# Side-chain changes in a minibinder against thioredoxin

The target was thioredoxin from Paenibacillaceae.

Target sequence: MLQEWKKEENDFVALYFYTPLCGTCKVGERMLEVVQVALPEVKIYKVNINLHVEWAHEWKIESVPCLVVVKGGKVVEKRYAMQSVGHLYELLKEKLG

Starting binder sequence: GLSEEQREYLRKLNGENEEDRIRERKETIRQMPRWMEDMVEFGERIKDPELREAVLARVRIVIAEMREIKPEQIAEIRAWLAQQ

Backbone model:
Amino acid sequence: MLQEWKKEENDFVALYFYTPLCGTCKVGERMLEVVQVALPEVKIYKVNINLHVEWAHEWKIESVPCLVVVKGGKVVEKRYAMQSVGHLYELLKEKLG
Amino acid sequence: GLSEEQREYLRKLNGENEEDRIRERKETIRQMPRWMEDMVEFGERIKDPELREAVLARVRIVIAEMREIKPEQIAEIRAWLAQQ
């Protein structure tokens, strides 16, 4: 299972925004669990948007699920369509650089 | 304290429309076989044998968990909401 984000300082992190009642969010979470094993160097966390409203609002997250990639303290990717494990893997590997 | 703007924002994100939640769940279940197939394919294409086995082991766990999401869970939610 993905860990809840604890606002730890990370140079590169992927944040998966969700709500408890979102059915499609559970599927995306499962996909990212697979990606996490394939890409252990990337920290992937889930974020209950109800508990992090200030960040969600500041980053203009308009729906869930939403994957946000933060690099060097800046948002470098904001993605609403999870598509596939392969797609997510390539996205995170590309942004990792 | 949340502002009124933040409260309205959260209402929209939490999906207070029950019919939209049911529709999303139904679409998720319909698409699940494709997503499961894609996960297996992804794992099988990994060249490093140790990493491939670790990923495929996780894929098998995830697929088992996703198969527990059944159409009757949608019907159960609808029945519960109809009684409210």
């Amino acid at each position: 299972m993905l860990q809840e984000w604890k606002k730890e300082e990370n140079d590169f992190v992927a944040l998966y925004f969700y709500t408890p009642l979102c059915g499609t969010c559970k599927v995306g979470e499962r996909m990212l669990e697979v990606v996490q094993v394939a890409l252990p160097e990337v920290k992937i966390y889930k974020v209950n948007i109800n508990l992090h409203v200030e960040w969600a609002h500041e980053w203009k997250i308009e729906s869930v699920p939403c994957l946000v990639v933060v690099k060097g303290g800046k948002v470098v990717e904001k993605r609403y369509a999870m598509q596939s494990v392969g797609h997510l893997y390539e996205l995170l590997k590309e942004k990792l650089g | 304290g949340l502002s009124e703007e933040q409260r309205e924002y959260l209402r929209k994100l939490n999906g207070e429309n029950e019919e939209d939640r049911i529709r999303e769940r139904k679409e998720t279940i319909r698409q699940m076989p494709r997503w499961m197939e894609d996960m297996v394919e992804f794992g099988e294409r990994i060249k490093d044998p140790e990493l491939r086995e670790a990923v495929l082991a996780r894929v098998r766990i995830v697929i088992a968990e996703m198969r527990e999401i059944k159409p009757e869970q949608i019907a159960e939610i609808r029945a519960w909401l109809a009684q409210q």

All structures and binding outcomes described here came from computational prediction, and none was measured.

## Candidate 1

Substitution set p.Trp35Arg + p.Met36Gln + p.Asp38Gly was predicted to roughly match the starting design, which remained the template. In the binder's second helix, Arg35 reproduced tryptophan's packing against target Val27 and Met31 and its hydrogen bond to the Gln83 backbone. Arginine's long stem and polar tip can apparently fill both roles. Gly38 gave up contact with target Ser84, while position 36 had no steady partner either way.

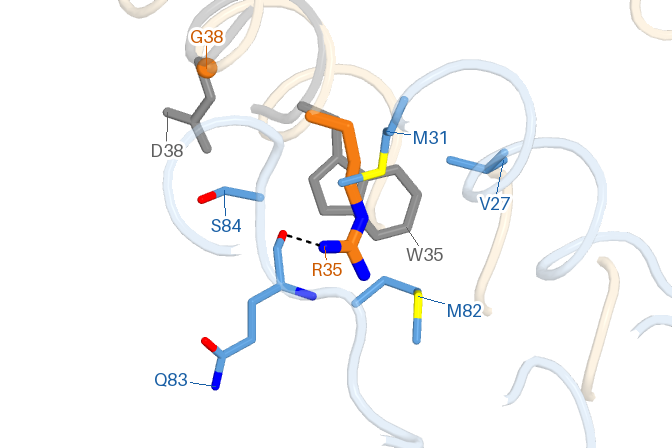
Changes p.Trp35Arg + p.Asp38Gly near target Val27, Met31, Gln83 and Ser84, with old side chains gray, new ones orange and target residues blue. Throughout, dashed lines are the polar contacts of just the one model drawn; some don't hold up in repeat predictions, and the text doesn't count them.

## Candidate 2

The thing to know about p.Gln6Arg + p.Tyr9Leu + p.Val55Leu is that it weakened the predicted interaction, so it was dropped. Tyr9, in the binder's first helix, had packed against target Ala56, His57 and Ile61 and hydrogen-bonded to the backbone there. Leucine, shorter and lacking a hydroxyl, reached only Ala56. That loss probably outweighed the new contacts of Arg6 with target His57 and Leu55 with target Val34.

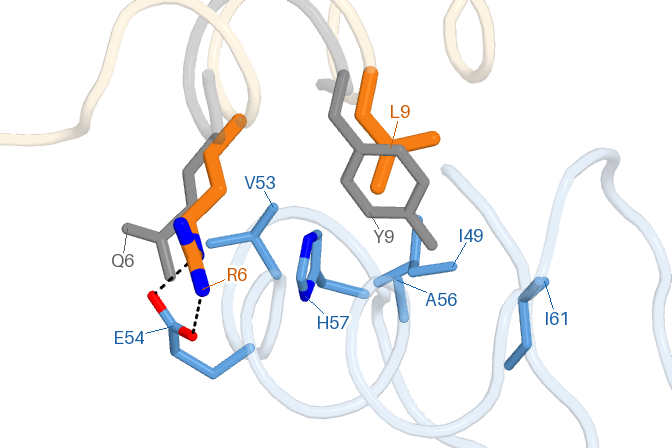
Changes p.Tyr9Leu + p.Gln6Arg near target Val53, Ala56, His57 and Ile61.

## Candidate 3

For p.Gln6Glu + p.Glu24Asp + p.Glu65Asp, the predicted call was little effect on binding, and the template stood. Binder Asp24 formed hydrogen bonds with target Gly23 and Thr24, where glutamate had only packed against Thr24. Asp65, however, lost the salt bridge to target Arg30, so gain and loss may have cancelled. Glu6 still rested on target Val53.

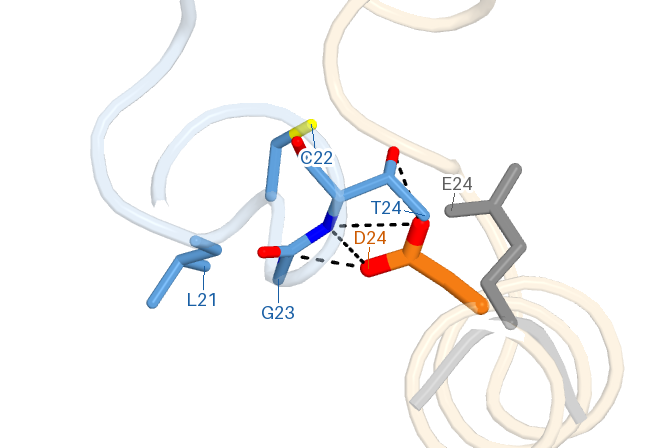
Change p.Glu24Asp beside target Cys22, Gly23 and Thr24.

## Candidate 4

With p.Leu10Ile + p.Val62Ala, predicted affinity rose, and this became the template. Binder Ile10 extended its packing from target Val53 to Ile49 and Asn50. In the third helix, the smaller Ala62 kept target Arg30 but released Val34, perhaps letting the binder settle differently: its unchanged Glu24 now bonded to the backbone of target Gly23 and Thr24. Neither change could be credited alone.

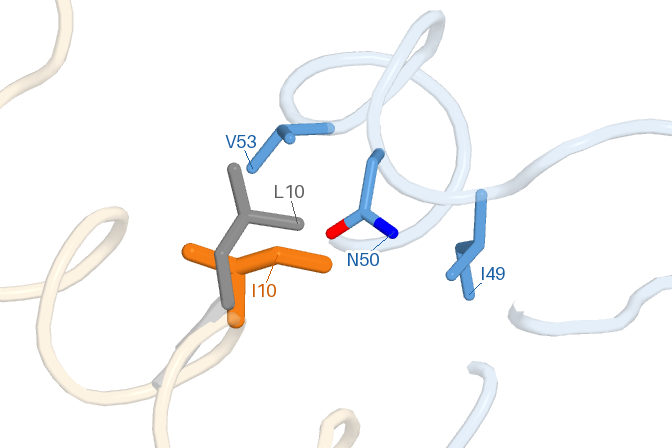
Change p.Leu10Ile against target Ile49, Asn50 and Val53.

## Candidate 5

Substitution set p.Ile10Leu + p.Asp38Glu + p.Glu50Lys stood about level with the template in prediction and was not kept. Binder Leu10 still covered target Ile49 and Val53, suggesting that either isomer suited this hydrophobic patch. Glu38 only grazed the target around Ser84, losing aspartate's bond to the Val85 backbone. Binder position 50 stayed clear of the interface.

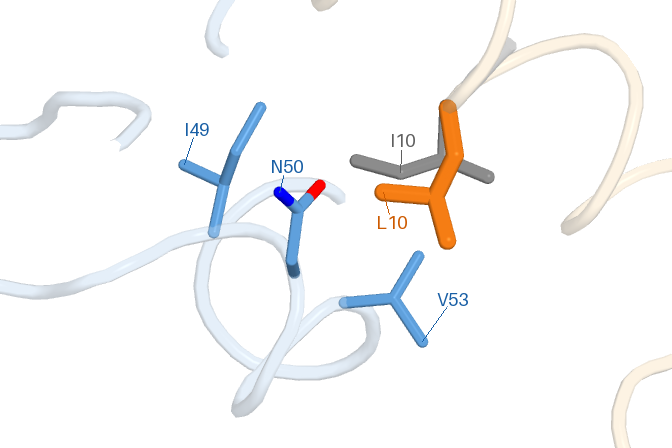
Change p.Ile10Leu against target Ile49, Asn50 and Val53.

## Candidate 6

The main point about p.Asn14Ser + p.Met39Phe + p.Glu65Met is that it left the modelled interaction much as it was, so the template stayed. Binder Phe39 added target Val34 to methionine's contacts with Arg30, Met31 and Val85. Ser14 lost the hydrogen bond to target Asn50, and uncharged Met65 lost both attraction to target Arg30 and repulsion from Glu33. Extra packing may have offset the polar losses.

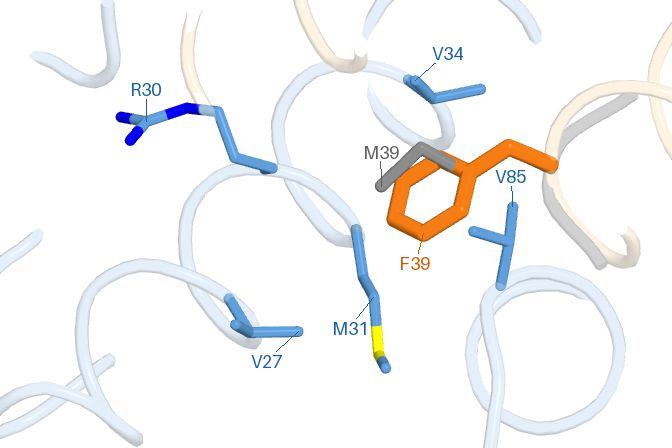
Change p.Met39Phe among target Arg30, Met31, Val34 and Val85.

## Candidate 7

For p.Arg25Lys + p.Met39Ile + p.Ala54Trp, the predicted call was sharply reduced binding, and the set was discarded. The binder could not be placed reliably, so any explanation is tentative. Branched isoleucine may have fitted poorly where Met39 lay against target Met31 and Val85, or tryptophan may have crowded target Val37, which Ala54 had only brushed. Lys25 preserved the positive charge that had sat near target Lys26.

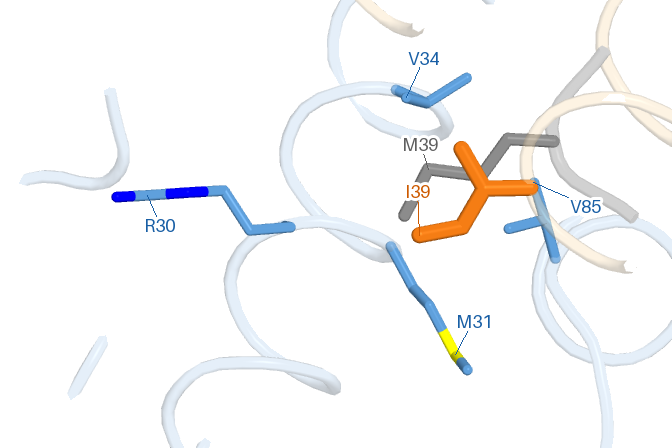
Change p.Met39Ile with target Arg30, Met31, Val34 and Val85.

## Candidate 8

With p.Phe42Val + p.Ala62Tyr, predicted affinity fell steeply, and the template was retained. Again, no trustworthy arrangement emerged. Binder Phe42 had spanned target Val34, Ala38, Val85, Gly86 and Tyr89, a largely hydrophobic site probably too wide for valine. Tyrosine may also have been too bulky where Ala62 met target Arg30.

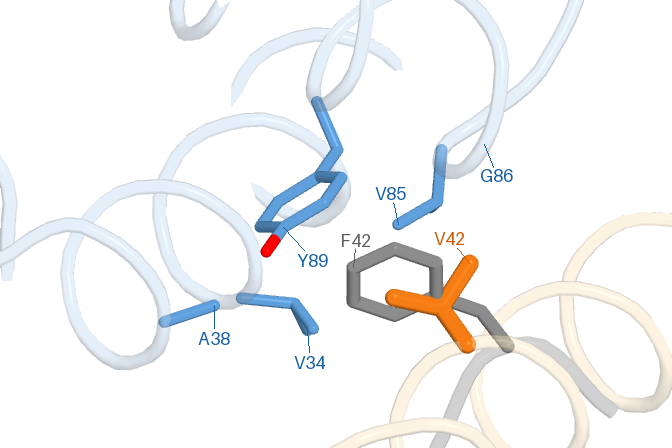
Change p.Phe42Val with target Val34, Ala38, Val85, Gly86 and Tyr89.

## Candidate 9

Substitution set p.Ile10Ser + p.Arg58Met + p.Met66Asp was predicted to underperform the template by a wide margin and was dropped. Small, polar Ser10 lost hold of the target's Ile49 and Val53 patch. Met58 kept arginine's packing on target Glu33, Val34 and Val37, but not its salt bridge to Glu33. Asp66 gained a salt bridge to target Arg30 while leaving Val27, apparently too little compensation.

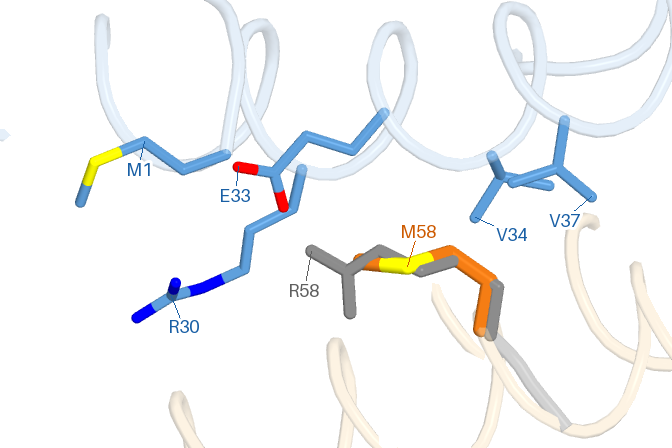
Change p.Arg58Met near target Arg30, Glu33, Val34 and Val37.

## Candidate 10

What mattered about p.Gln6Glu + p.Glu24Ala + p.Phe42Leu was that it weakened the computed interaction, leaving the template in place. Binder Leu42 reached target Val85 and Tyr89 but no longer Val34, Ala38 or Gly86. Ala24 had no carboxylate to bond with target Gly23 and Thr24. Either loss could explain the decline, whereas position 6 was marginal before and after.

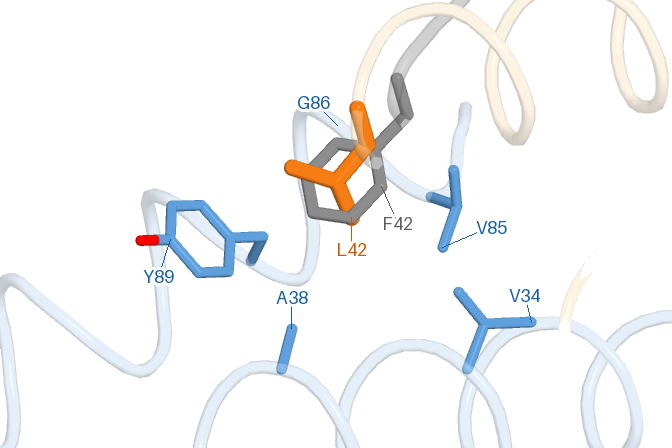
Change p.Phe42Leu among target Val34, Ala38, Val85 and Tyr89.

## Candidate 11

For p.Leu2Ile + p.Arg58Tyr, the predicted call was greatly reduced binding, so neither change was kept. Ile2, near the binder's N-terminus, slipped off target Val53. Tyr58 preserved arginine's packing but replaced the salt bridge to target Glu33 with a hydrogen bond. Together with candidate 9, this suggested that the charge mattered, although the contacts did not fully explain so large a drop.

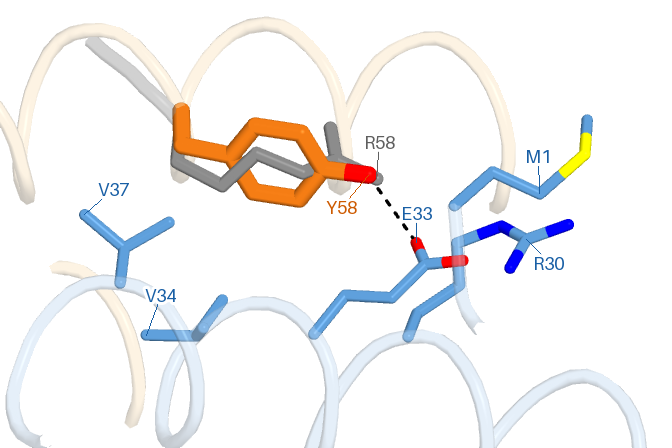
Change p.Arg58Tyr near target Glu33, Val34 and Val37.

## Candidate 12

With p.Ile10Leu + p.Glu24Asp + p.Trp35Arg, predicted affinity rose, giving a new template. Binder Leu10 kept isoleucine's contacts. Asp24 retained the bonds to target Gly23 and Thr24 and added packing on Cys22; a short carboxylate suits the exposed backbone amides at the start of a helix. Arg35 held target Val27 and Met31 and bonded to the Gln83 backbone, which tryptophan no longer did. Each change had appeared earlier in a neutral set, so the benefit seemed to depend on context.

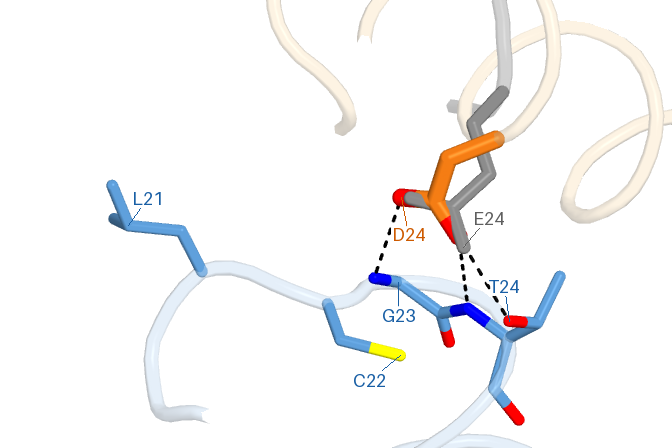
Change p.Glu24Asp beside target Cys22, Gly23 and Thr24.

## Candidate 13

Substitution set p.Leu10Val + p.Phe42Tyr roughly matched the template in prediction and was not adopted. Binder Val10 touched only target Val53, yet this smaller hydrophobic side chain seemed tolerated. Tyr42 lost target Tyr89 but still bridged Val34, Ala38, Val85 and Gly86, consistent with an aromatic ring fitting there better than leucine or valine.

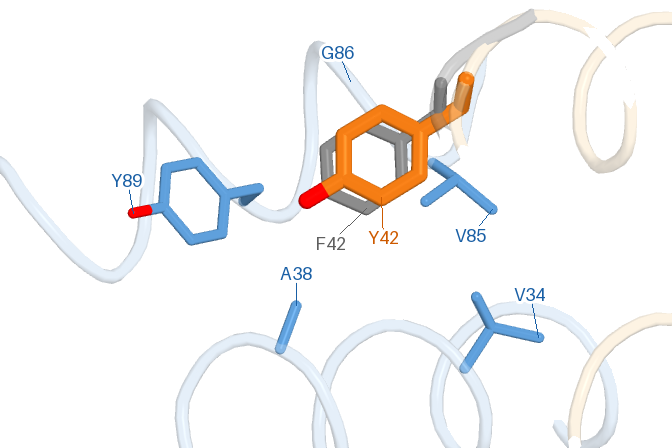
Change p.Phe42Tyr among target Val34, Ala38, Val85 and Tyr89.

## Candidate 14

The thing to know about p.Asn14Glu + p.Gln31Leu is that it weakened the predicted interaction and was set aside. Binder Glu14 kept asparagine's packing on target Thr19 and hydrogen bond to Asn50, while Leu31 left target Val27 and only skimmed Thr24. That lost packing may have been responsible, as may the new charge at position 14.

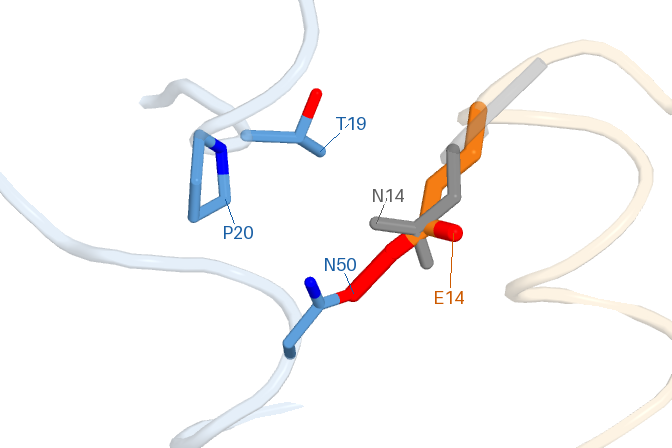
Change p.Asn14Glu beside target Thr19 and Asn50.

## Candidate 15

For p.Asp38Glu + p.Glu44Arg + p.Leu81Glu, the predicted call was enhanced binding, and the set became the template. Binder Glu38 packed on target Ser84 just as aspartate had, and positions 44 and 81 made no steady target contact, so the changed residues' contacts did not explain the gain. A subtle repositioning was possible, since binder Arg25 now bonded to the target Leu21 backbone and Met32 reached target Val27.

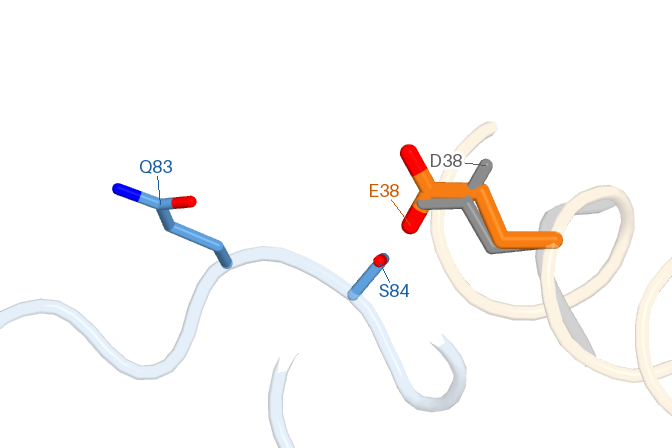
Change p.Asp38Glu beside target Gln83 and Ser84.

## Candidate 16

With p.Tyr9Leu + p.Asp24Gln + p.Ala54Val, predicted affinity fell, and the template stayed. Binder Leu9 packed on target Val53, Ala56 and His57 but lost Ile61 and tyrosine's backbone hydrogen bonds. Neutral Gln24 gave up the bonds to target Gly23 and Thr24. Val54 packed on target Val37, which apparently could not offset those losses.

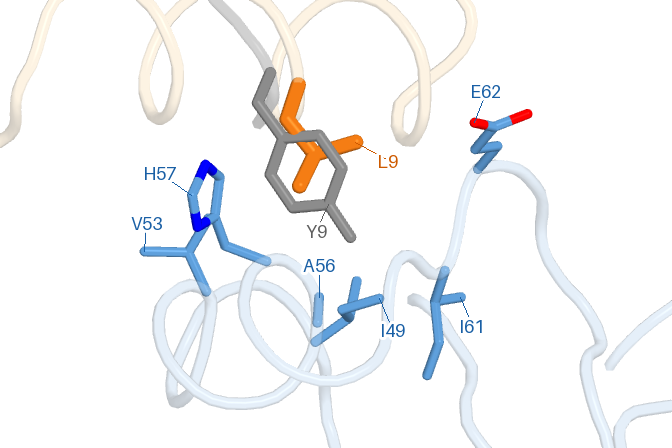
Change p.Tyr9Leu near target Val53, Ala56, His57 and Ile61.

## The final design and what the target favors

Candidate 15 was the best overall and was predicted to bind far better than the start, with a confidently modelled interface. It carried p.Glu24Asp + p.Trp35Arg + p.Asp38Glu + p.Glu44Arg + p.Val62Ala + p.Leu81Glu, position 10 having returned to leucine.

Final binder sequence: GLSEEQREYLRKLNGENEEDRIRDRKETIRQMPRRMEEMVEFGRRIKDPELREAVLARVRIAIAEMREIKPEQIAEIRAWEAQQ

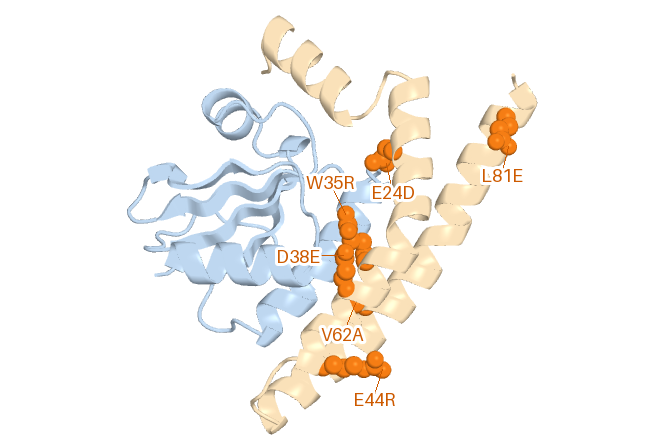
The final complex, with the target pale blue, the binder pale orange and side chains that differ from the start as orange spheres.

Changes always came in sets, so preferences at single positions remained inferences. In the binder's first helix, the predictions favored Tyr9, bonding to the backbone of target Ala56 and Ile61, and a hydrophobic residue at 10 against target Val53. In the second, they favored an acidic residue at 24 for target Gly23 and Thr24, arginine or tryptophan at 35 and methionine or phenylalanine at 39 over target Met31, and an aromatic ring at 42 between target Val34 and Val85. In the third, they favored Arg58 paired with target Glu33 and a small residue at 62, while the salt bridge from Glu65 seemed dispensable.

The predictions argued against leucine at binder position 9, serine at 10, and removing the charge at 24 or 58. They also disfavored shrinking the side chain at 42 and, less certainly, placing large aromatic rings at 54 or 62.